# A nanobody against endoribonuclease YbeY

Target, YbeY from a Paceibacterota bacterium: MLRPDTISIINQTKGKLPRLPFANIKDKILGKKYELSIVFLEDKEIKKINKKYRGKNKPTNVLSFSLAENSGEILLAPDVIKKEAPKFGMNIKNFTGFLIIHGMLHLLGFDHGSTMEAKEEKWKKYFHIK

Starting nanobody: QVQLQESGGGLVQAGGSLRLSCAASGNVSRIHTTGWYRQAPGKERELVASISRIDITNYADSVKGRFTISRDNAKNTVYLQMNSLKPEDTAVYYCAARERFKGYTDPDSAENYQYWGQGTQVTVSS

Backbone model:
Amino acid sequence: MLRPDTISIINQTKGKLPRLPFANIKDKILGKKYELSIVFLEDKEIKKINKKYRGKNKPTNVLSFSLAENSGEILLAPDVIKKEAPKFGMNIKNFTGFLIIHGMLHLLGFDHGSTMEAKEEKWKKYFHIK
Amino acid sequence: QVQLQESGGGLVQAGGSLRLSCAASGNVSRIHTTGWYRQAPGKERELVASISRIDITNYADSVKGRFTISRDNAKNTVYLQMNSLKPEDTAVYYCAARERFKGYTDPDSAENYQYWGQGTQVTVSS
Repeated sequence: MLRPDTISIINQTKGKLPRLPFANIKDKILGKKYELSIVFLEDKEIKKINKKYRGKNKPTNVLSFSLAENSGEILLAPDVIKKEAPKFGMNIKNFTGFLIIHGMLHLLGFDHGSTMEAKEEKWKKYFHIK
Repeated sequence: QVQLQESGGGLVQAGGSLRLSCAASGNVSRIHTTGWYRQAPGKERELVASISRIDITNYADSVKGRFTISRDNAKNTVYLQMNSLKPEDTAVYYCAARERFKGYTDPDSAENYQYWGQGTQVTVSS
């Protein structure tokens, strides 16, 4: 470990962090200069943020916030992820990995559609997220 | 440089309320998260609550449901609303601010906060 670069991982839940290559994913998708925070939150906390910034009074699995040109945050709700992962045919680790990729593509300015889906599949294959 | 100035402390009876304010000045664009810490005599300084620039909050278990942290961007001020105060809440309350946390350690450990106010006394009588 030479030095912390441009990623921070913050766990505000009582659960353990999934074992994912967060720094590698960030560097490949967003670039080494992009400053990213990934924050794991309880359902109540992400619900409040979802309501304030998206107008939706419910928990959600992921939120992305661009803070500056090369800076952003991705918020994740592990308990929502746990409930939803089976619906996508994925385990919790892989679904978390997918949502992180998804959030990073949003930070790059992509919207839902075939282009974003193709990039999601590319990065899932690259990082062995099944 | 960032300067933090607390206000609003004082003496209050158990069950009462106080509102602490932390006004930030100087290079405030460096602040990612502002928090309140407290230290009672003979005890270690402990987190009370923190709030980020996108309103992510963190509360100590001992204050959840009683204390609310909030911010006013226009005034560069963070507030701590303290309700249902108990004698155990008696302490010096410090405002602190940090830049973006880097790494995997606890971001709300006091050593990760670069800027500190001088503290304000809160005393809760029984």

The site combines β-strands with a neighbouring helix. The target's strands offer nonpolar side chains, including I10, V39, L41, F65, L67 and L75, alongside polar S8 and S37 and acidic E35 and E73. The helix contributes E45, K48, I49, K52 and Y53. The starting nanobody meets the helix and much of the nonpolar surface with CDR2, while CDR3 reaches target S8 to I10 and the acidic patch.

None of these nanobodies has been made or assayed, so all structures and effects on binding are predictions. Each round edits the best design so far, called the template. Residues are numbered sequentially along each chain, without an antibody numbering scheme.

## Round 1: N58→A and Y104→F

Binder N58, in CDR2, has no persistent partner, while Y104, in CDR3, rests against target I9. The edits remove an amide from the first and a hydroxyl from the second.

The pair is predicted to be deleterious, and the starting design remains the template. The variant cannot be placed reliably on the target, so its contacts offer no explanation.

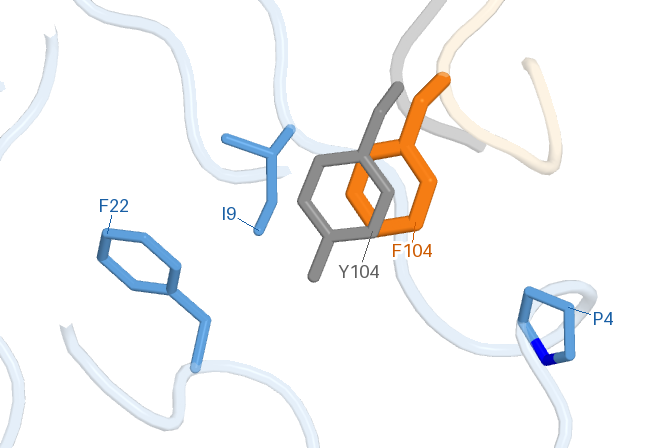
Binder Y104→F near target P4, I9 and F22, with the old side chain gray, the new one orange and target residues blue. The close-ups each come from a single predicted structure, whose polar contacts are dashed; the description keeps to bonds found in a majority of the models.

## Round 2: R53→I and Y104→N

Binder R53, which only grazes target Y53 and L67, becomes a branched hydrocarbon. Binder Y104 exchanges the ring that meets target I9 for a small amide.

By the model, this variant is far more likely to bind, and it becomes the template. The backbone of I53 hydrogen-bonds to target Y53, while N104 finds no lasting partner. Elsewhere, binder R100 gains a hydrogen bond to the backbone of target G72, and binder F101 loses contact with target I10. Removing a long, charged side chain may help CDR2 settle against the helix, although either edit could account for the gain.

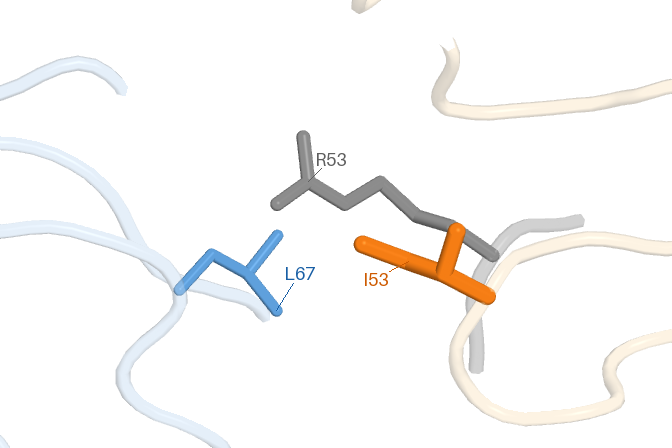
Binder R53→I beside target L67.

## Round 3: K102→P and N104→Y

Proline replaces binder K102, which forms a salt bridge with target E35, and tyrosine returns in place of the unengaged N104.

The model makes binding less likely, and neither edit is kept. P102 merely brushes target S8, Y104 makes no stable contact, and binder R100 loses its hydrogen bond to the E35 backbone. The missing charge pair is a plausible cost, as is proline's constraint on the loop.

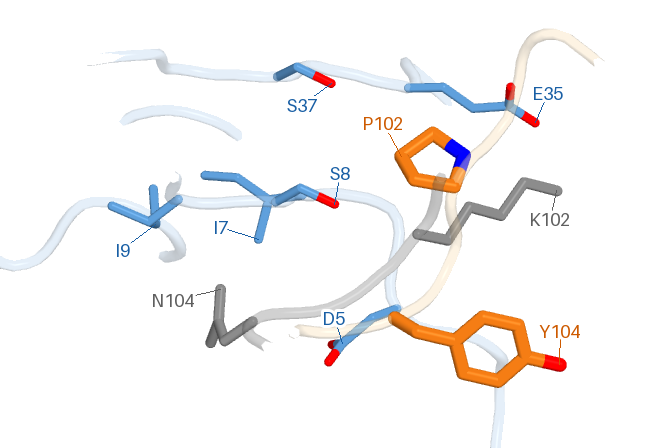
Binder K102→P and N104→Y, with target I7, S8, I9 and E35.

## Round 4: I56→V and N104→Y

Binder I56, lying against target V39 and L75, is shortened by one carbon. N104, which has no regular partner, again becomes tyrosine.

This combination is predicted to be deleterious and is set aside. V56 touches target L41 and L75 but not V39, Y104 stays unengaged, and binder R100 loses its hydrogen bond to target S37. Valine may fill the nonpolar patch less well, though the tyrosine shared with round 3 could also be responsible.

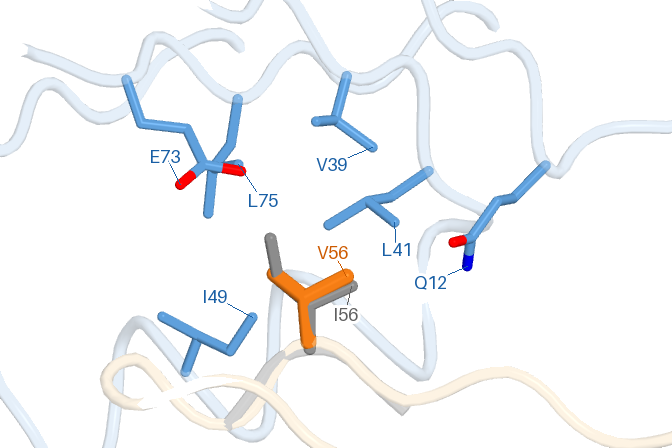
Binder I56→V among target V39, L41, I49 and L75.

## Round 5: I53→F and D55→W

Aromatic rings replace two CDR2 side chains. Binder I53 hydrogen-bonds through its backbone to target Y53. Binder D55 nestles against target K52 and Y53, forming a salt bridge with the lysine and a hydrogen bond with the tyrosine.

The predicted effect is strongly deleterious, so the template stands. No dependable arrangement of the complex emerges. Tryptophan cannot supply aspartate's charge, and the added bulk may crowd the loop.

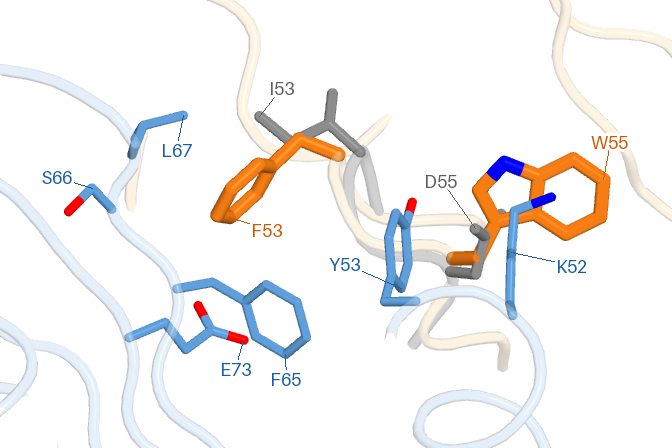
Binder I53→F and D55→W, with target K52, Y53, F65 and L67.

## Round 6: I54→F and D55→L

Binder I54, in contact with target F65, E73 and L75, grows into phenylalanine. D55, the partner of target K52 and Y53, becomes leucine.

The variant is far less likely to bind, by the model, and is dropped, with its position on the target unresolved. Leucine roughly resembles aspartate in shape, but its side chain forms neither salt bridges nor hydrogen bonds. That suggests a need for polar chemistry at position 55, unless the ring at 54 is the main obstacle.

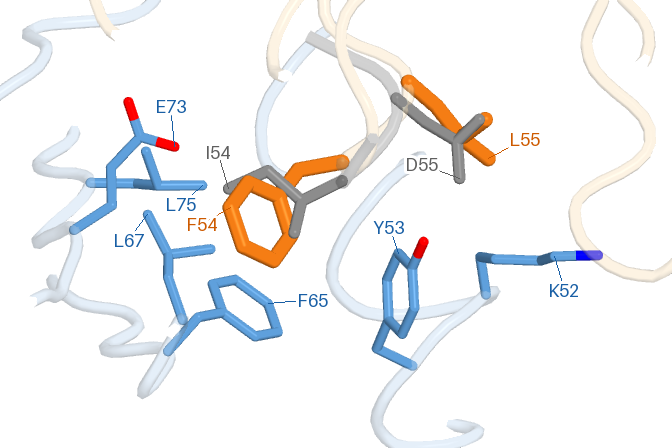
Binder I54→F and D55→L, with target K52, Y53, F65, E73 and L75.

## Round 7: K102→S, G103→S and N104→Y

Three consecutive CDR3 residues change. Binder K102 pairs with target E35, the G103 backbone hydrogen-bonds to target S8, and N104 has no consistent contact.

Together the edits are predicted to be strongly deleterious, and none is retained. The model finds no convincing fit. As in round 3, the positive charge facing E35 is removed, and serine may also disfavour a backbone conformation open to glycine.

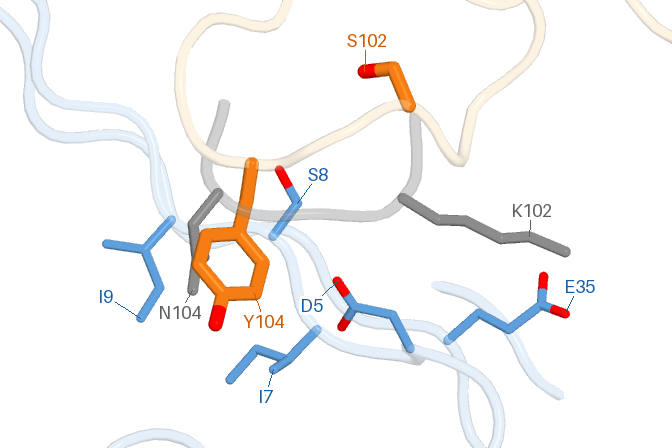
Binder K102→S and N104→Y near target I7, S8, I9 and E35.

## Round 8: I54→V, R100→L and F101→L

Binder I54 sits against target F65, E73 and L75, and binder F101 against target S8. Binder R100 hydrogen-bonds to target S37 and S71 and to the backbones of E35 and G72. All three become smaller aliphatic residues.

The set is predicted to be beneficial and forms the new template. V54 keeps only the F65 contact, while L100 lies against target E35, S37 and L67. L101 meets target I10 and hydrogen-bonds through its backbone to S8, and binder G103 gains a main-chain hydrogen bond with the backbone of target I7. A closer fit of CDR3 along the strand may outweigh the loss of arginine's hydrogen bonds, which must compete with water. No single edit can be given the credit.

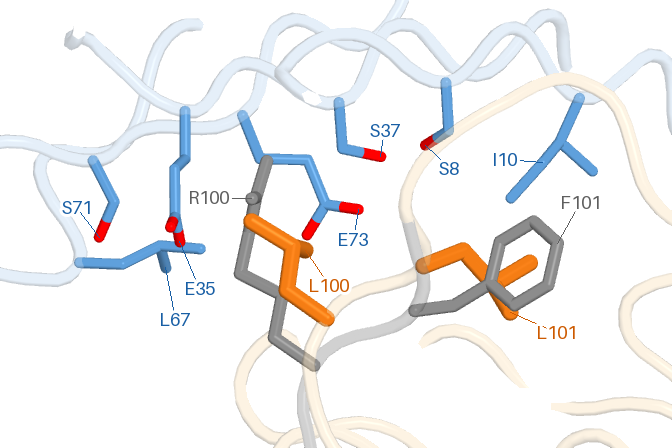
Binder R100→L and F101→L, with target S8, I10, E35, S37 and L67.

## Round 9: D55→W, L100→E and G103→T

In the template, binder D55 engages target K52 and Y53, binder L100 covers target E35, S37 and L67, and binder G103 pairs with the backbone of target I7. They receive an indole, a carboxylate and a β-branched side chain, respectively.

Binding becomes far less likely, by the model, and the template is unchanged. Without a trustworthy structure the causes remain conjecture: W55 forfeits the salt bridge, E100 may be repelled by target E35, and T103 may distort the backbone pairing.

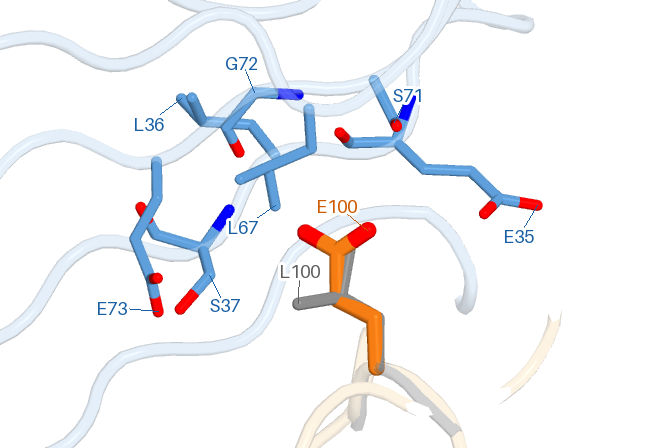
Binder L100→E, overlaid on the template's pose, near target E35, S37, L67 and E73.

## Round 10: I56→R and L101→V

Arginine replaces binder I56, which contacts target V39, L41 and L75. Valine replaces binder L101, whose side chain meets target I10 and whose backbone bonds to S8.

These edits are predicted to be strongly deleterious and are discarded. The binding geometry is uncertain, but burying a charge among hydrocarbon side chains is usually costly. The shorter valine may also reach I10 less well.

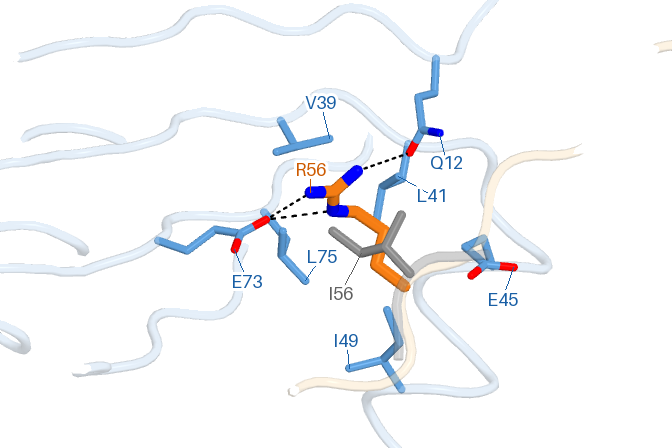
Binder I56→R with target V39, L41, E45, I49 and L75.

## Round 11: N58→V and D108→N

Neither binder N58 nor D108 maintains contact with the target. The first becomes nonpolar and β-branched, and the second loses its negative charge.

The resulting design is more likely to bind, by the model, and both edits pass into the template. V58 only skims target Q12 and N108 remains unengaged, so direct contacts do not explain the gain. An effect on loop shape or overall charge is possible.

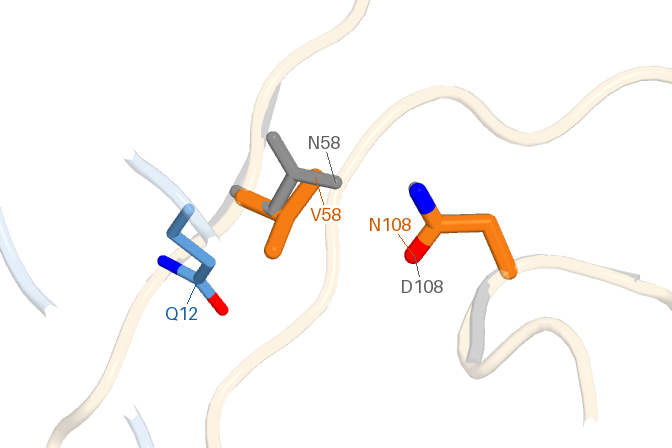
Binder N58→V and D108→N, with target Q12.

## Round 12: D55→N, L101→F and G103→D

Binder D55, paired with target K52 and Y53, becomes a neutral amide. Binder L101, against target I10, reverts to phenylalanine, and binder G103, bonded to the backbone of target I7, acquires an acidic side chain.

A strongly deleterious effect is predicted, with no well-defined complex, and the template stays. Even this conservative edit at position 55 removes the charge that complements K52. However, the replacement of glycine or the larger ring at 101 could matter as much.

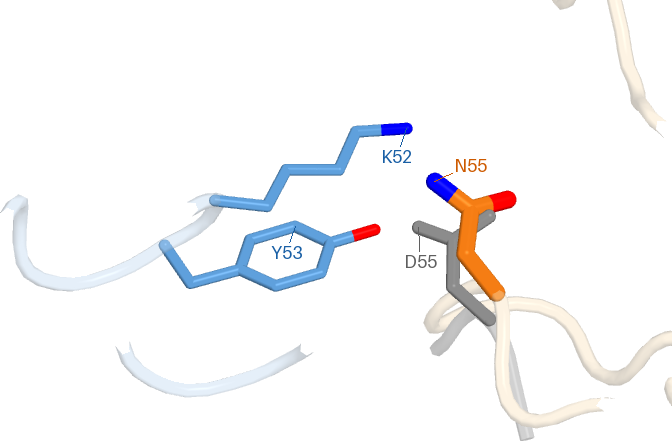
Binder D55→N, overlaid on the template's pose, beside target K52 and Y53.

## Round 13: I56→H and G103→Y

Histidine takes the place of binder I56 against target V39, L41 and L75. Tyrosine replaces binder G103, the backbone partner of target I7.

The model rates the variant far less likely to bind and cannot settle on its placement, so neither edit goes forward. A polar imidazole probably suits the aliphatic patch poorly, and a large side chain at 103 may keep the two backbones apart.

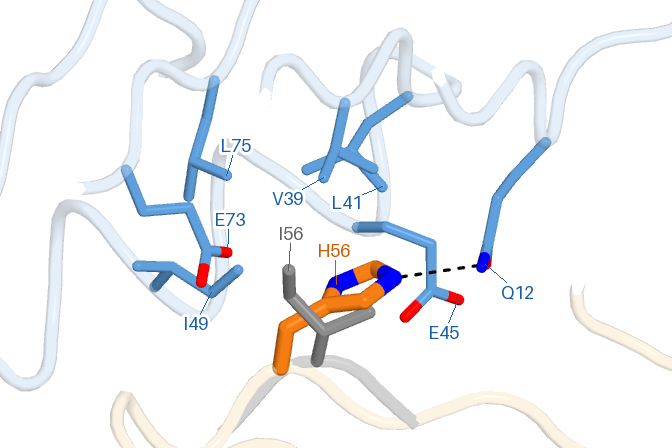
Binder I56→H among target V39, L41, I49 and L75.

## Round 14: I56→T, T57→S and P107→G

Binder I56 occupies the target's V39, L41 and L75 patch, and binder P107 leans on target I10. Binder T57 hydrogen-bonds to target E45 and K48, with its backbone also engaging E45. Each edit removes nonpolar bulk.

The combination is predicted to be strongly deleterious and is not adopted. The complex is too uncertain for its contacts to be read. Reduced hydrophobic contact is a reasonable explanation, perhaps compounded by a looser CDR3 once glycine replaces proline.

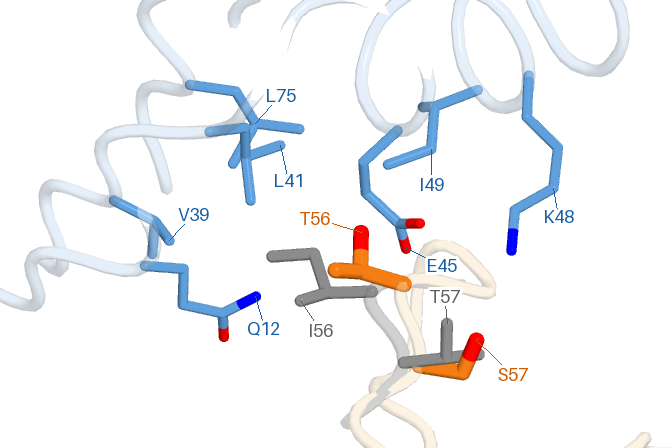
Binder I56→T and T57→S, overlaid on the template's pose, with target V39, L41, E45, K48 and L75.

## Round 15: I53→T and L100→R

Binder I53, which now touches target L67 as well as bonding through its backbone to target Y53, becomes threonine. Binder L100, against target E35, S37 and L67, reverts to arginine.

By the model, the variant is far less likely to bind, and the template is retained. T53 makes only glancing contact with target Y53 and L67. R100 lies against target E35 and hydrogen-bonds to S37, while binder L101 loses its hold on target I10. Both edited positions give up their packing against L67, suggesting that nonpolar cover there matters.

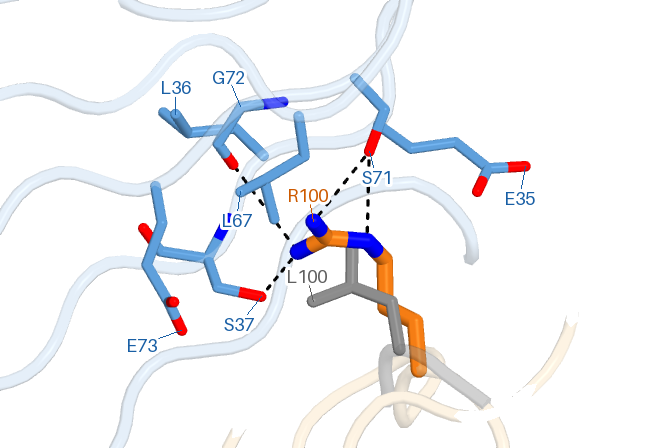
Binder L100→R with target E35, S37, L67 and E73.

## The final design and what the target asks for

The best design is the template from round 11, carrying R53→I, I54→V, N58→V, R100→L, F101→L, Y104→N and D108→N. It has a confidently predicted interface and is far more likely to bind than the starting nanobody, by the model.

Final sequence: QVQLQESGGGLVQAGGSLRLSCAASGNVSRIHTTGWYRQAPGKERELVASISIVDITVYADSVKGRFTISRDNAKNTVYLQMNSLKPEDTAVYYCAARELLKGNTDPNSAENYQYWGQGTQVTVSS

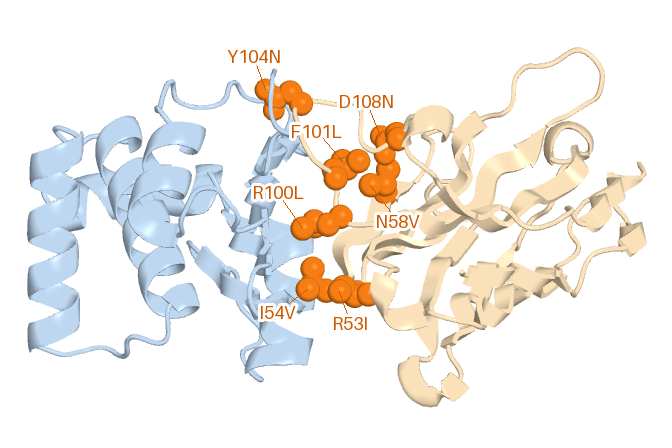
The whole final complex, with the target pale blue, the binder pale orange and side chains that differ from the start as orange spheres.

The predictions favour aliphatic side chains of moderate size over the target's strands. Binder I56 covers target V39, L41 and L75, binder V54 meets target F65, binder I53 and L100 share target L67, and binder L101 and P107 share target I10.

Around these contacts, they favour matched polar groups: an acid at binder 55 for target K52 and Y53, threonine at binder 57 for target E45 and K48, and lysine at binder 102 for target E35. Glycine at binder 103 pairs with the backbone of target I7. The unedited binder residues H32 and R71 add hydrogen bonds to target E73 and Y53, respectively, although R71 lies near the like charge of target K52.

The predictions disfavour variants that remove the charge at binder 55 or 102, put a smaller, polar or charged residue at 56, introduce aromatic rings at 53 to 55, or give 103 a side chain. Because every round combines edits, these preferences are inferred from patterns across variants, and none is established for a single residue alone.